# Mutating a minibinder against a glutathione transferase

The site on this gammaproteobacterial glutathione transferase posed a mixed chemical problem. Hydrophobic side chains lay beside acidic residues and polar loops, so a binder had to cover nonpolar surface without stranding polar groups. All structures and binding effects were computed, not measured.

Target: MSNVTLYGFPLSTYVRTARIALAEKGVSYEHLPFEPNTDDMLAVNPTGKVPAFKHGDFVLYETLAITNYIDQAFDGPALQPADAKERAIMNQWISYINAYIFPVMVHEIVLFRFEILPMDQSVIDEAIPKTKEQLTLLEQTLSANDYLAGSTASLADYFLYPILAYLGMVPEASLLTDYPGVSAWKARMEEKSSVTESAPAF

Starting binder, a 74-residue minibinder: HDISREEFKELIRELFREFFKEFREARKSGGSPLNGKDVRRLFKKKIKENKDFSDEYLDEAKAALRLFMAFLFQ

A model of the two together, with the target as the first chain:
């Protein structure tokens, strides 16, 4: 028994990132599907966001902090490259994903296509060139490497995958046909048991 | 109650559209976007202002709010 609890609504892309990291380490955990900004969630994360994490009496929030802790605290495959340059590239991607990819692909495309908001085609239309710019940048790396930071998957790939999984479920998935390196990467990620086991239920 | 299911859905989706517009504008300008507590408070206020809602419609609106919040504030 790992005495590990993960908190957060299962459809969150960041909750999925944490679930992938736990699965890669073979860590057993309880998953409590607390919703953002509820009293239950605020008791474990003062920002009200998801996910939050508990290991024994140790409570932690922020997906990057959580996944770094999971990598270091539990036995199993490393989630981060040991090489300084590869780790720097991993962190460069994580920063880019969180600051630029998530707000565009999730908030400005997926949110509308999942019918959470009334359709606003102008927001999606403005998001398309931004999405293409981001996919072009990813393609430059993923056409030459199997994963974002090198030859093995790292936290950068686990941050990116849930976002592209959702993009792949909406009509704008057609954009991926122009980016064969990204498409091949997505297929490789979907072969990992950690990825298939973490899929949210709709 | 006098409001149709389709009229109710449109009312709720228009409310979420207004929240998202404000959130997006704050993000573009570097301001402070609505937080989740503000969104819940404004949602409750809007529901109270529209006394024609049935309990069934209210439960649907709460479920939609949870999904909206989960995607916006993760």
């Amino acid at each position: 028994m790992s005495n590990v609890t993960l908190y957060g609504f299962p459809l969150s892309t960041y909750v999925r990132t944490a679930r992938i990291a736990l699965a890669e380490k073979g860590v057993s955990y309880e998953h409590l599907p607390f919703e953002p900004n509820t009293d239950d969630m605020l008791a474990v994360n003062p920002t009200g966001k998801v996910p939050a994490f508990k290991h024994g009496d140790f409570v932690l929030y922020e997906t990057l902090a959580i996944t770094n802790y999971i990598d270091q605290a539990f036995d199993g495959p490393a989630l981060q490259p040991a090489d300084a340059k590869e780790r720097a590239i991993m962190n460069q991607w994580i920063s880019y994903i969180n600051a630029y990819i998530f707000p565009v692909m999730v908030h400005e495309i997926v949110l509308f296509r999942f019918e959470i908001l009334p359709m606003d085609q102008s927001v999606i239309d403005e998001a398309i060139p931004k999405t293409k710019e981001q996919l072009t940048l990813l393609e430059q790396t993923l056409s030459a490497n199997d994963y974002l930071a090198g030859s093995t998957a790292s936290l950068a790939d686990y941050f990116l995958y849930p976002i592209l999984a959702y993009l792949g479920m909406v009509p704008e998935a057609s954009l991926l046909t122009d980016y064969p390196g990204v498409s091949a990467w997505k297929a490789r990620m979907e072969e990992k048991s950690s990825v298939t086991e973490s899929a949210p239920a709709f | 109650h006098d409001i149709s299911r389709e009229e109710f859905k449109e009312l709720i989706r228009e409310l979420f559209r207004e929240f998202f517009k404000e959130f997006r504008e704050a993000r573009k300008s570097g301001g402070s976007p609505l937080n989740g507590k503000d969104v819940r408070r404004l949602f409750k206020k809007k529901i109270k202002e529209n006394k024609d809602f049935s309990d069934e419609y209210l439960d649907e609106a709460k479920a939609a709010l949870r999904l909206f919040m989960a995607f916006l504030f993760q």

Each candidate was made from the running best, initially this starting binder, and compared with it.

## F71->I

Binder F71, in helix 3, lay against target L11, L111, F114, I116 and Y166, and its backbone hydrogen-bonded to target H107. F71->I appeared detrimental to predicted binding. The complex could not be modelled reliably, perhaps because a smaller, branched side chain could not span this hydrophobic pocket.

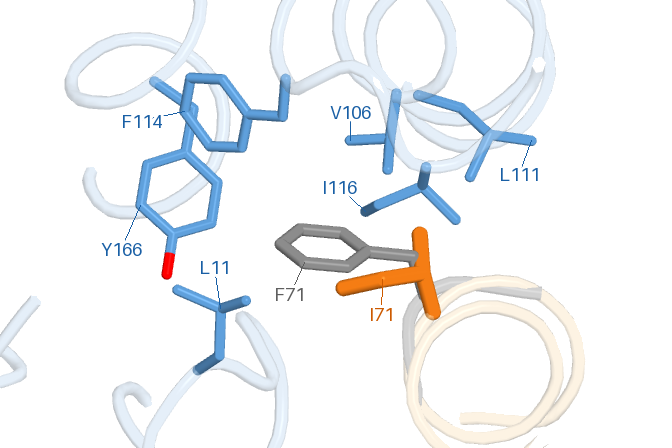
F71->I near target L11, L111, F114, I116 and Y166, with the old side chain gray, the new one orange and target residues blue. Dashes in these pictures mark polar contacts in a single prediction; the description keeps to bonds found in a majority of the models.

## R27->H

Binder R27, in helix 1, formed a hydrogen bond with target H107 and a salt bridge with target E108. According to the prediction, R27->H bound worse than the running best. Its placement was uncertain; histidine, shorter and mostly neutral, probably could not replace the salt bridge.

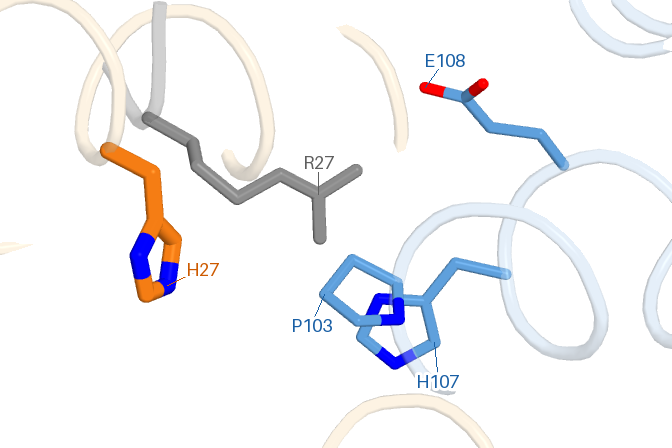
R27->H near target P103, H107 and E108.

## R40->E, R66->W and F71->A

Binder R40, in helix 2, hydrogen-bonded to the backbone of target P36 and N37, binder R66 paired with target E35, and binder F71 occupied the hydrophobic pocket. Together, the mutations were expected to lower affinity. No dependable binding geometry emerged, and the losses of positive charge and aromatic bulk could not be separated.

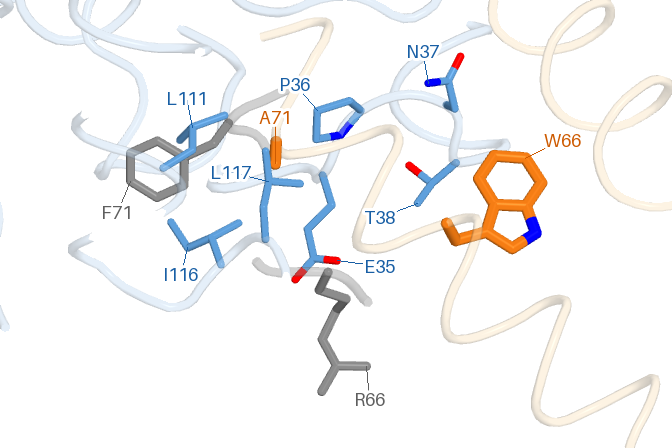
F71->A and R66->W with target E35, P36, N37, L111 and I116.

## R27->M and F68->T

Binder R27 engaged target H107 and E108, while binder F68, in helix 3, covered target I116 and L117. The predicted consequence of mutating both was a loss of binding. The model left the binder's position unresolved. Either the missing charge or the reduced hydrophobic cover could have been responsible.

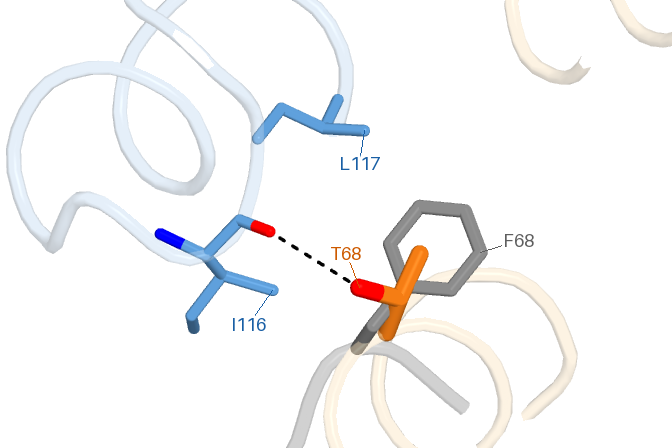
F68->T near target I116 and L117.

## L67->Q

Binder L67, in helix 3, rested against target F9 and I116. Judged against the running best, L67->Q conferred essentially no change in predicted binding. Glutamine kept the contact with I116 but not F9, suggesting a tolerant position. The starting binder remained the running best.

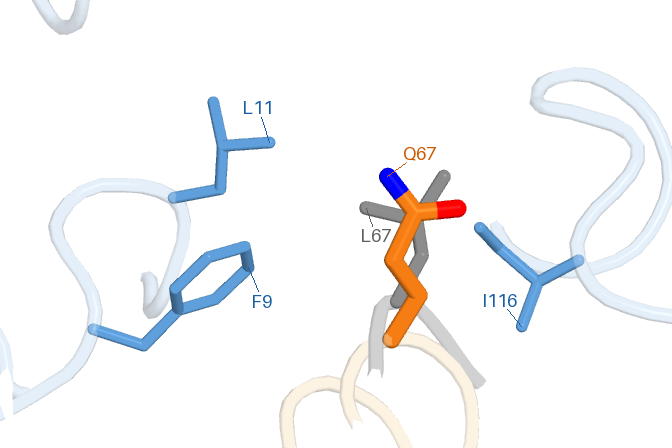
L67->Q near target F9, L11 and I116.

## F20->Y and F73->Y

Binder F20, in helix 1, contacted target H107, L111, F112 and L117; binder F73, in the terminal loop, only grazed target P36, N37, K49 and V50. The pair appeared strongly beneficial to predicted binding and was carried forward.

Binder Y20 hydrogen-bonded to the backbone of target H107 while retaining its hydrophobic neighbours, and binder Y73 stayed peripheral. Binder R40 also gained a salt bridge with target E35. A hydroxyl satisfying a backbone group beside a nonpolar patch was a plausible explanation, although neither mutation was tested alone.

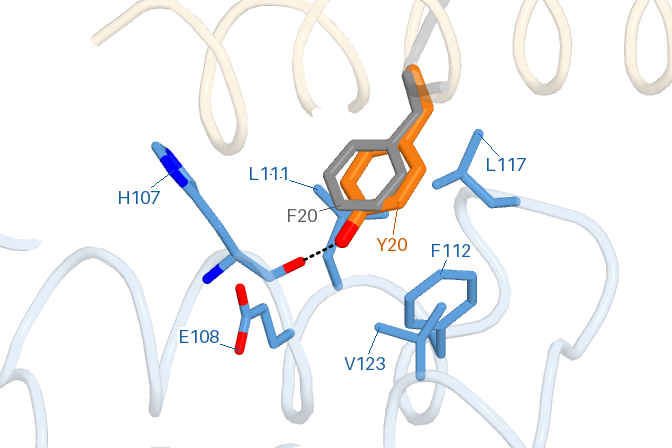
F20->Y near target H107, L111, F112 and L117.

## E6->K

Binder E6, in helix 1, had no persistent contact with the target. According to the prediction, E6->K bound better, and it became the running best. Lysine made no lasting contact either, so the contacts did not explain the gain.

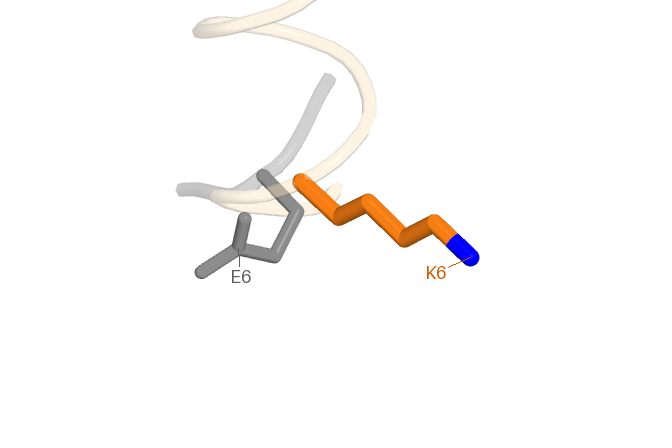
E6->K, with no target residue close enough to be drawn.

## A64->R

Binder A64, in helix 3, made no stable contact with the target. A64->R was expected to lower affinity sharply. Arginine hydrogen-bonded to the backbone of target E115, but binder L72 lost contact with target L111. Accommodating the long side chain may have disturbed the seating of helix 3.

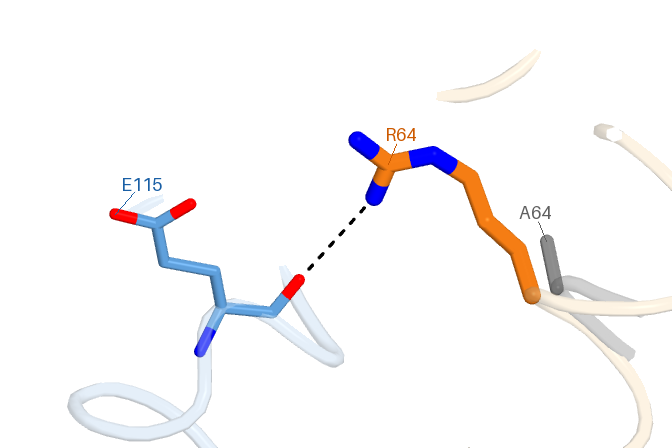
A64->R near target E115.

## R13->D, K21->R and G31->R

Binder R13, in helix 1, touched target P118, whereas binder K21 and G31 had no regular partners on the target. The predicted result was a gain in binding, and all three mutations were carried forward. Binder D13 still touched P118, neither new arginine engaged the target, and binder R40 regained a contact with target T38. These small changes offered no clear explanation.

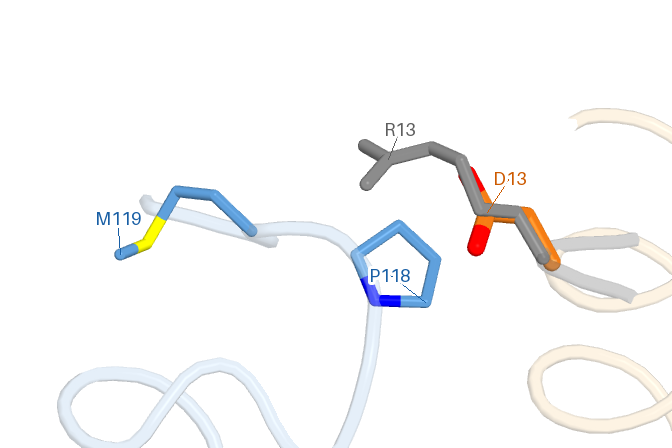
R13->D near target P118 and M119.

## F68->M

In the running best, binder F68 lay against target I116. F68->M conferred diminished binding in the prediction. Methionine contacted target L117 instead, and binder R40 lost its salt bridge with target E35. The rigid ring may have held the binder in position better than a flexible chain could.

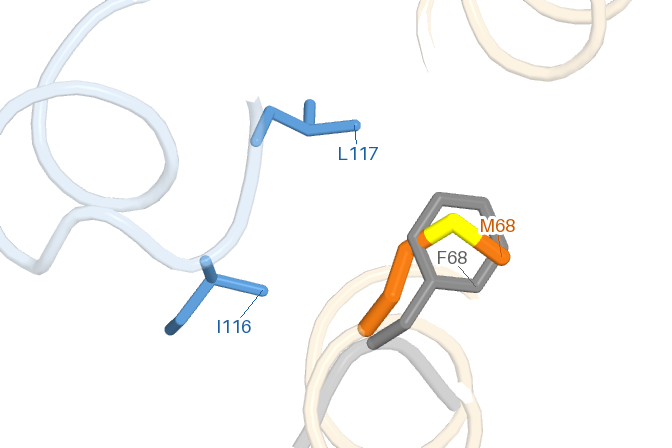
F68->M near target I116 and L117.

## M69->Y

Binder M69, in helix 3, rested on target N37. M69->Y appeared highly detrimental to predicted binding. Tyrosine reached target P36 and hydrogen-bonded to N37, but binder R40 lost its salt bridge with target E35 and its packing against N37 and T38. The ring probably competed with R40 for this loop.

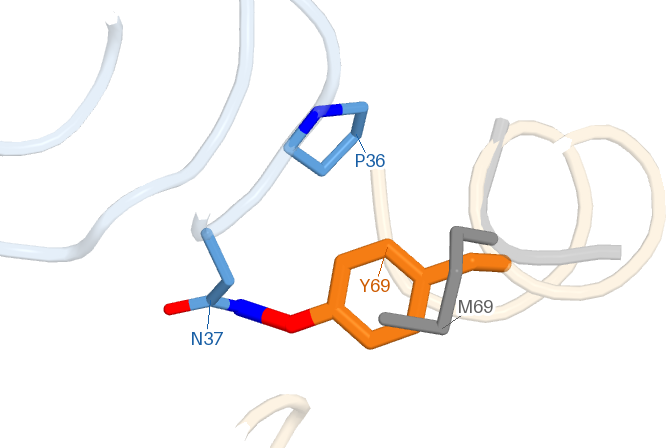
M69->Y near target P36 and N37.

## R27->V, G36->A and L67->V

Binder R27 by now only brushed target P103 and H107, binder G36 in helix 2 skimmed target N37, and binder L67 contacted target F9 and I116. According to the prediction, this candidate bound far worse.

Binder V27 made no lasting contact, V67 retained only target I116, and A36 pressed against target N37. Binder R40 lost its bonds to target E35 and P36. The added methyl at position 36 may have crowded the loop, but its effect was not isolated.

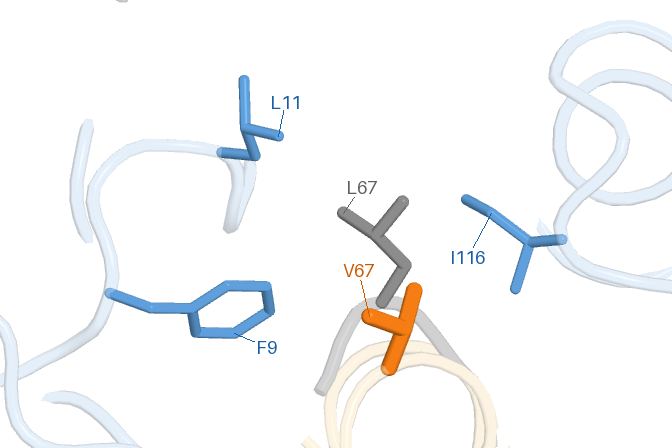
L67->V near target F9, L11 and I116.

## F16->Y and F71->I

Binder F16, in helix 1, touched target L117, and binder F71 still filled the pocket around target L111 and F114. The two mutations were expected to lower affinity substantially. No reliable complex was obtained. The earlier result for F71->I alone made it a likely contributor, leaving the effect of F16->Y unknown.

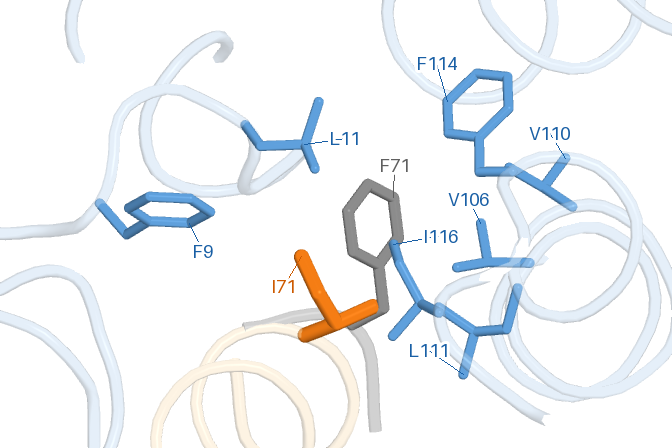
F71->I near target L11, L111, F114 and I116.

## R40->Q

Binder R40 formed a salt bridge with target E35, hydrogen-bonded to the backbone of P36 and N37, and lay along N37 and T38. The predicted consequence of R40->Q was a loss of binding. Glutamine made only glancing contact with the loop, and binder F68 and F71 lost target I116 and Y166, respectively. Polarity apparently could not substitute for arginine's reach and charge.

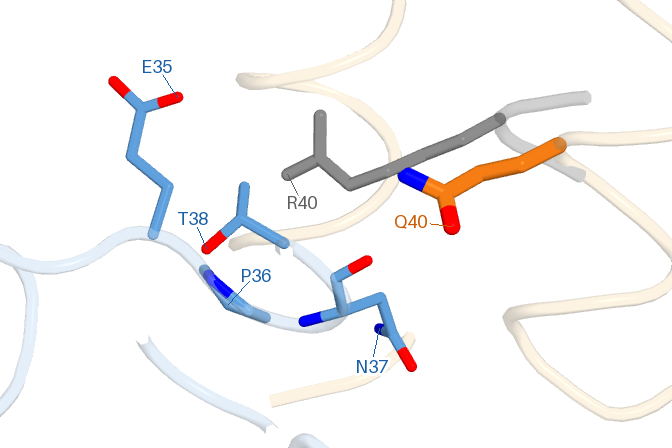
R40->Q near target E35, P36, N37 and T38.

## R27->M and Q74->D

Binder R27 lightly touched target P103 and H107. The binder's terminal Q74 hydrogen-bonded to target S12, T13, Y14 and V50, partly through backbone groups, and contacted target F102. This pair conferred diminished binding in the prediction.

Binder M27 had no persistent partner, and D74 kept only the bonds to target S12 and V50. Binder L72 also lost its backbone bond to target H107. A short, charged side chain may have been ill-suited beside aromatic residues, though R27->M could have contributed.

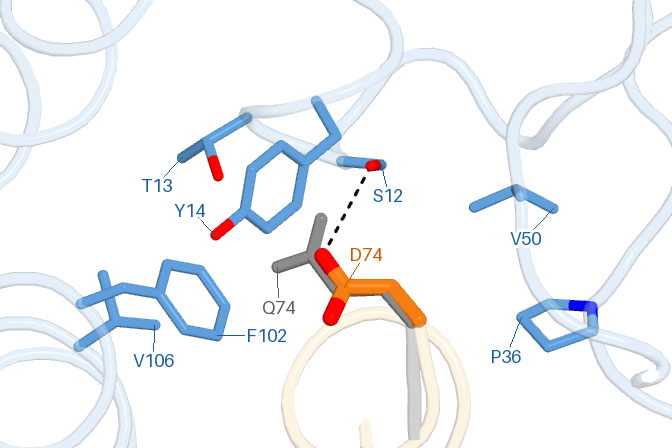
Q74->D near target S12, T13, Y14, V50 and F102.

## R40->L

Binder R40 engaged the target loop from E35 to T38. R40->L appeared severely detrimental to predicted binding. Leucine scarcely reached target N37, and binder R66, L72 and Q74 also lost contacts. Lacking both charge and side-chain hydrogen-bond donors, it probably offered this polar loop even less than glutamine had.

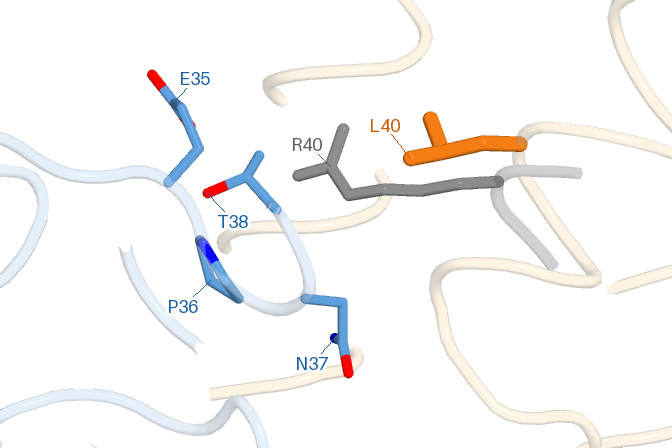
R40->L near target E35, P36, N37 and T38.

## L67->F, A70->V and Q74->V

Binder L67 contacted target F9 and I116, binder A70 touched target F9, and binder Q74 hydrogen-bonded around target S12. According to the prediction, the candidate bound about as well as the running best, which was retained.

Binder F67 added target L11, and binder V70 added target L11, S12 and P36. Binder V74 gave up the hydrogen bonds but stayed against target Y14 and F102. Extra nonpolar contact may have offset the lost polar bonds.

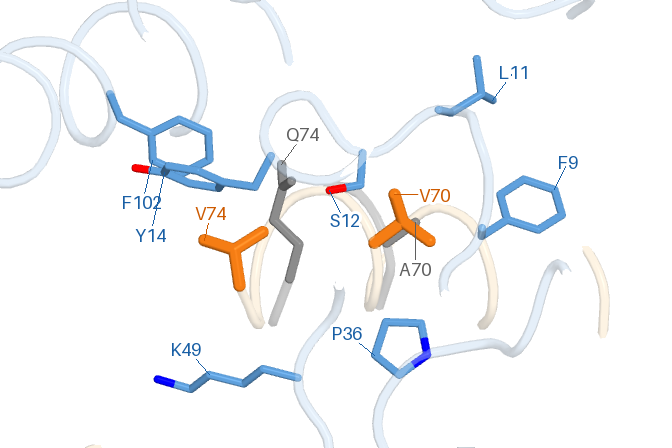
Q74->V and A70->V near target F9, L11, S12, Y14, P36 and F102.

## G36->A, R40->N and L67->V

Binder G36 skimmed target N37, binder R40 held the surrounding loop, and binder L67 contacted target F9 and I116. The combination was expected to lower affinity greatly. Binder A36 met target N37, V67 kept only target I116, and N40 made no lasting contact. Removing the arginine was a likely cause, although the other two mutations had also accompanied a large predicted loss earlier.

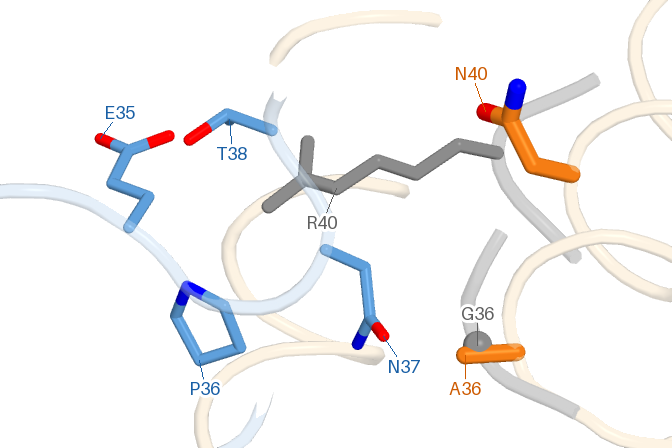
R40->N and G36->A near target E35, P36, N37 and T38.

## The resulting design

The best design overall carried E6->K, R13->D, F20->Y, K21->R, G31->R and F73->Y. It was predicted to bind far better than the starting binder, with a confidently modelled interface.

Final binder: HDISRKEFKELIDELFREFYREFREARKSGRSPLNGKDVRRLFKKKIKENKDFSDEYLDEAKAALRLFMAFLYQ

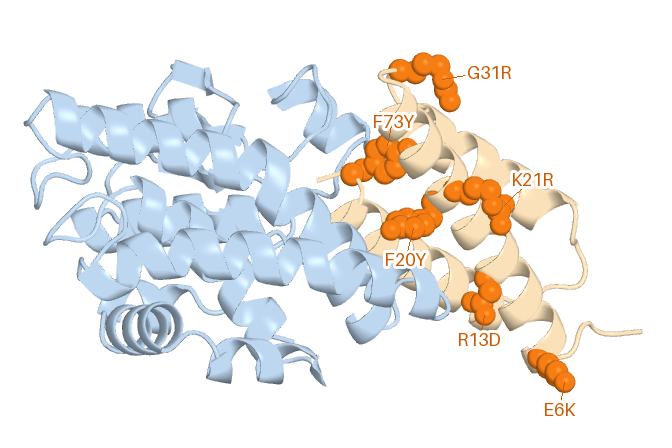
The whole final complex, with the target pale blue, the binder pale orange and side chains that differ from the start as orange spheres.

## What the predictions favored

The predictions favored phenylalanine at binder position 71, in the pocket of target L11, L111, F114, I116 and Y166, and at position 68, against target I116. They favored arginine at binder position 40, which supplied charge and hydrogen-bond donors to the target loop from E35 to T38. Tyrosine at binder position 20 combined hydrophobic cover with a bond to the target H107 backbone, although its predicted benefit was shared with F73->Y.

Binder R24 and R66 paired with target E108 and E35, but their individual importance was untested. Arginine was preferred at binder position 27, most clearly in the starting design. Position 67 tolerated glutamine, and the hydrogen bonds of binder Q74 were dispensable in a candidate with added nonpolar contact nearby.

The changes to avoid were smaller side chains at binder position 71, loss of R40 or the F68 ring, arginine at 64 and tyrosine at 69. Those last two mutations each made a new hydrogen bond yet greatly weakened predicted binding, suggesting that an added contact was worth little if it displaced existing ones.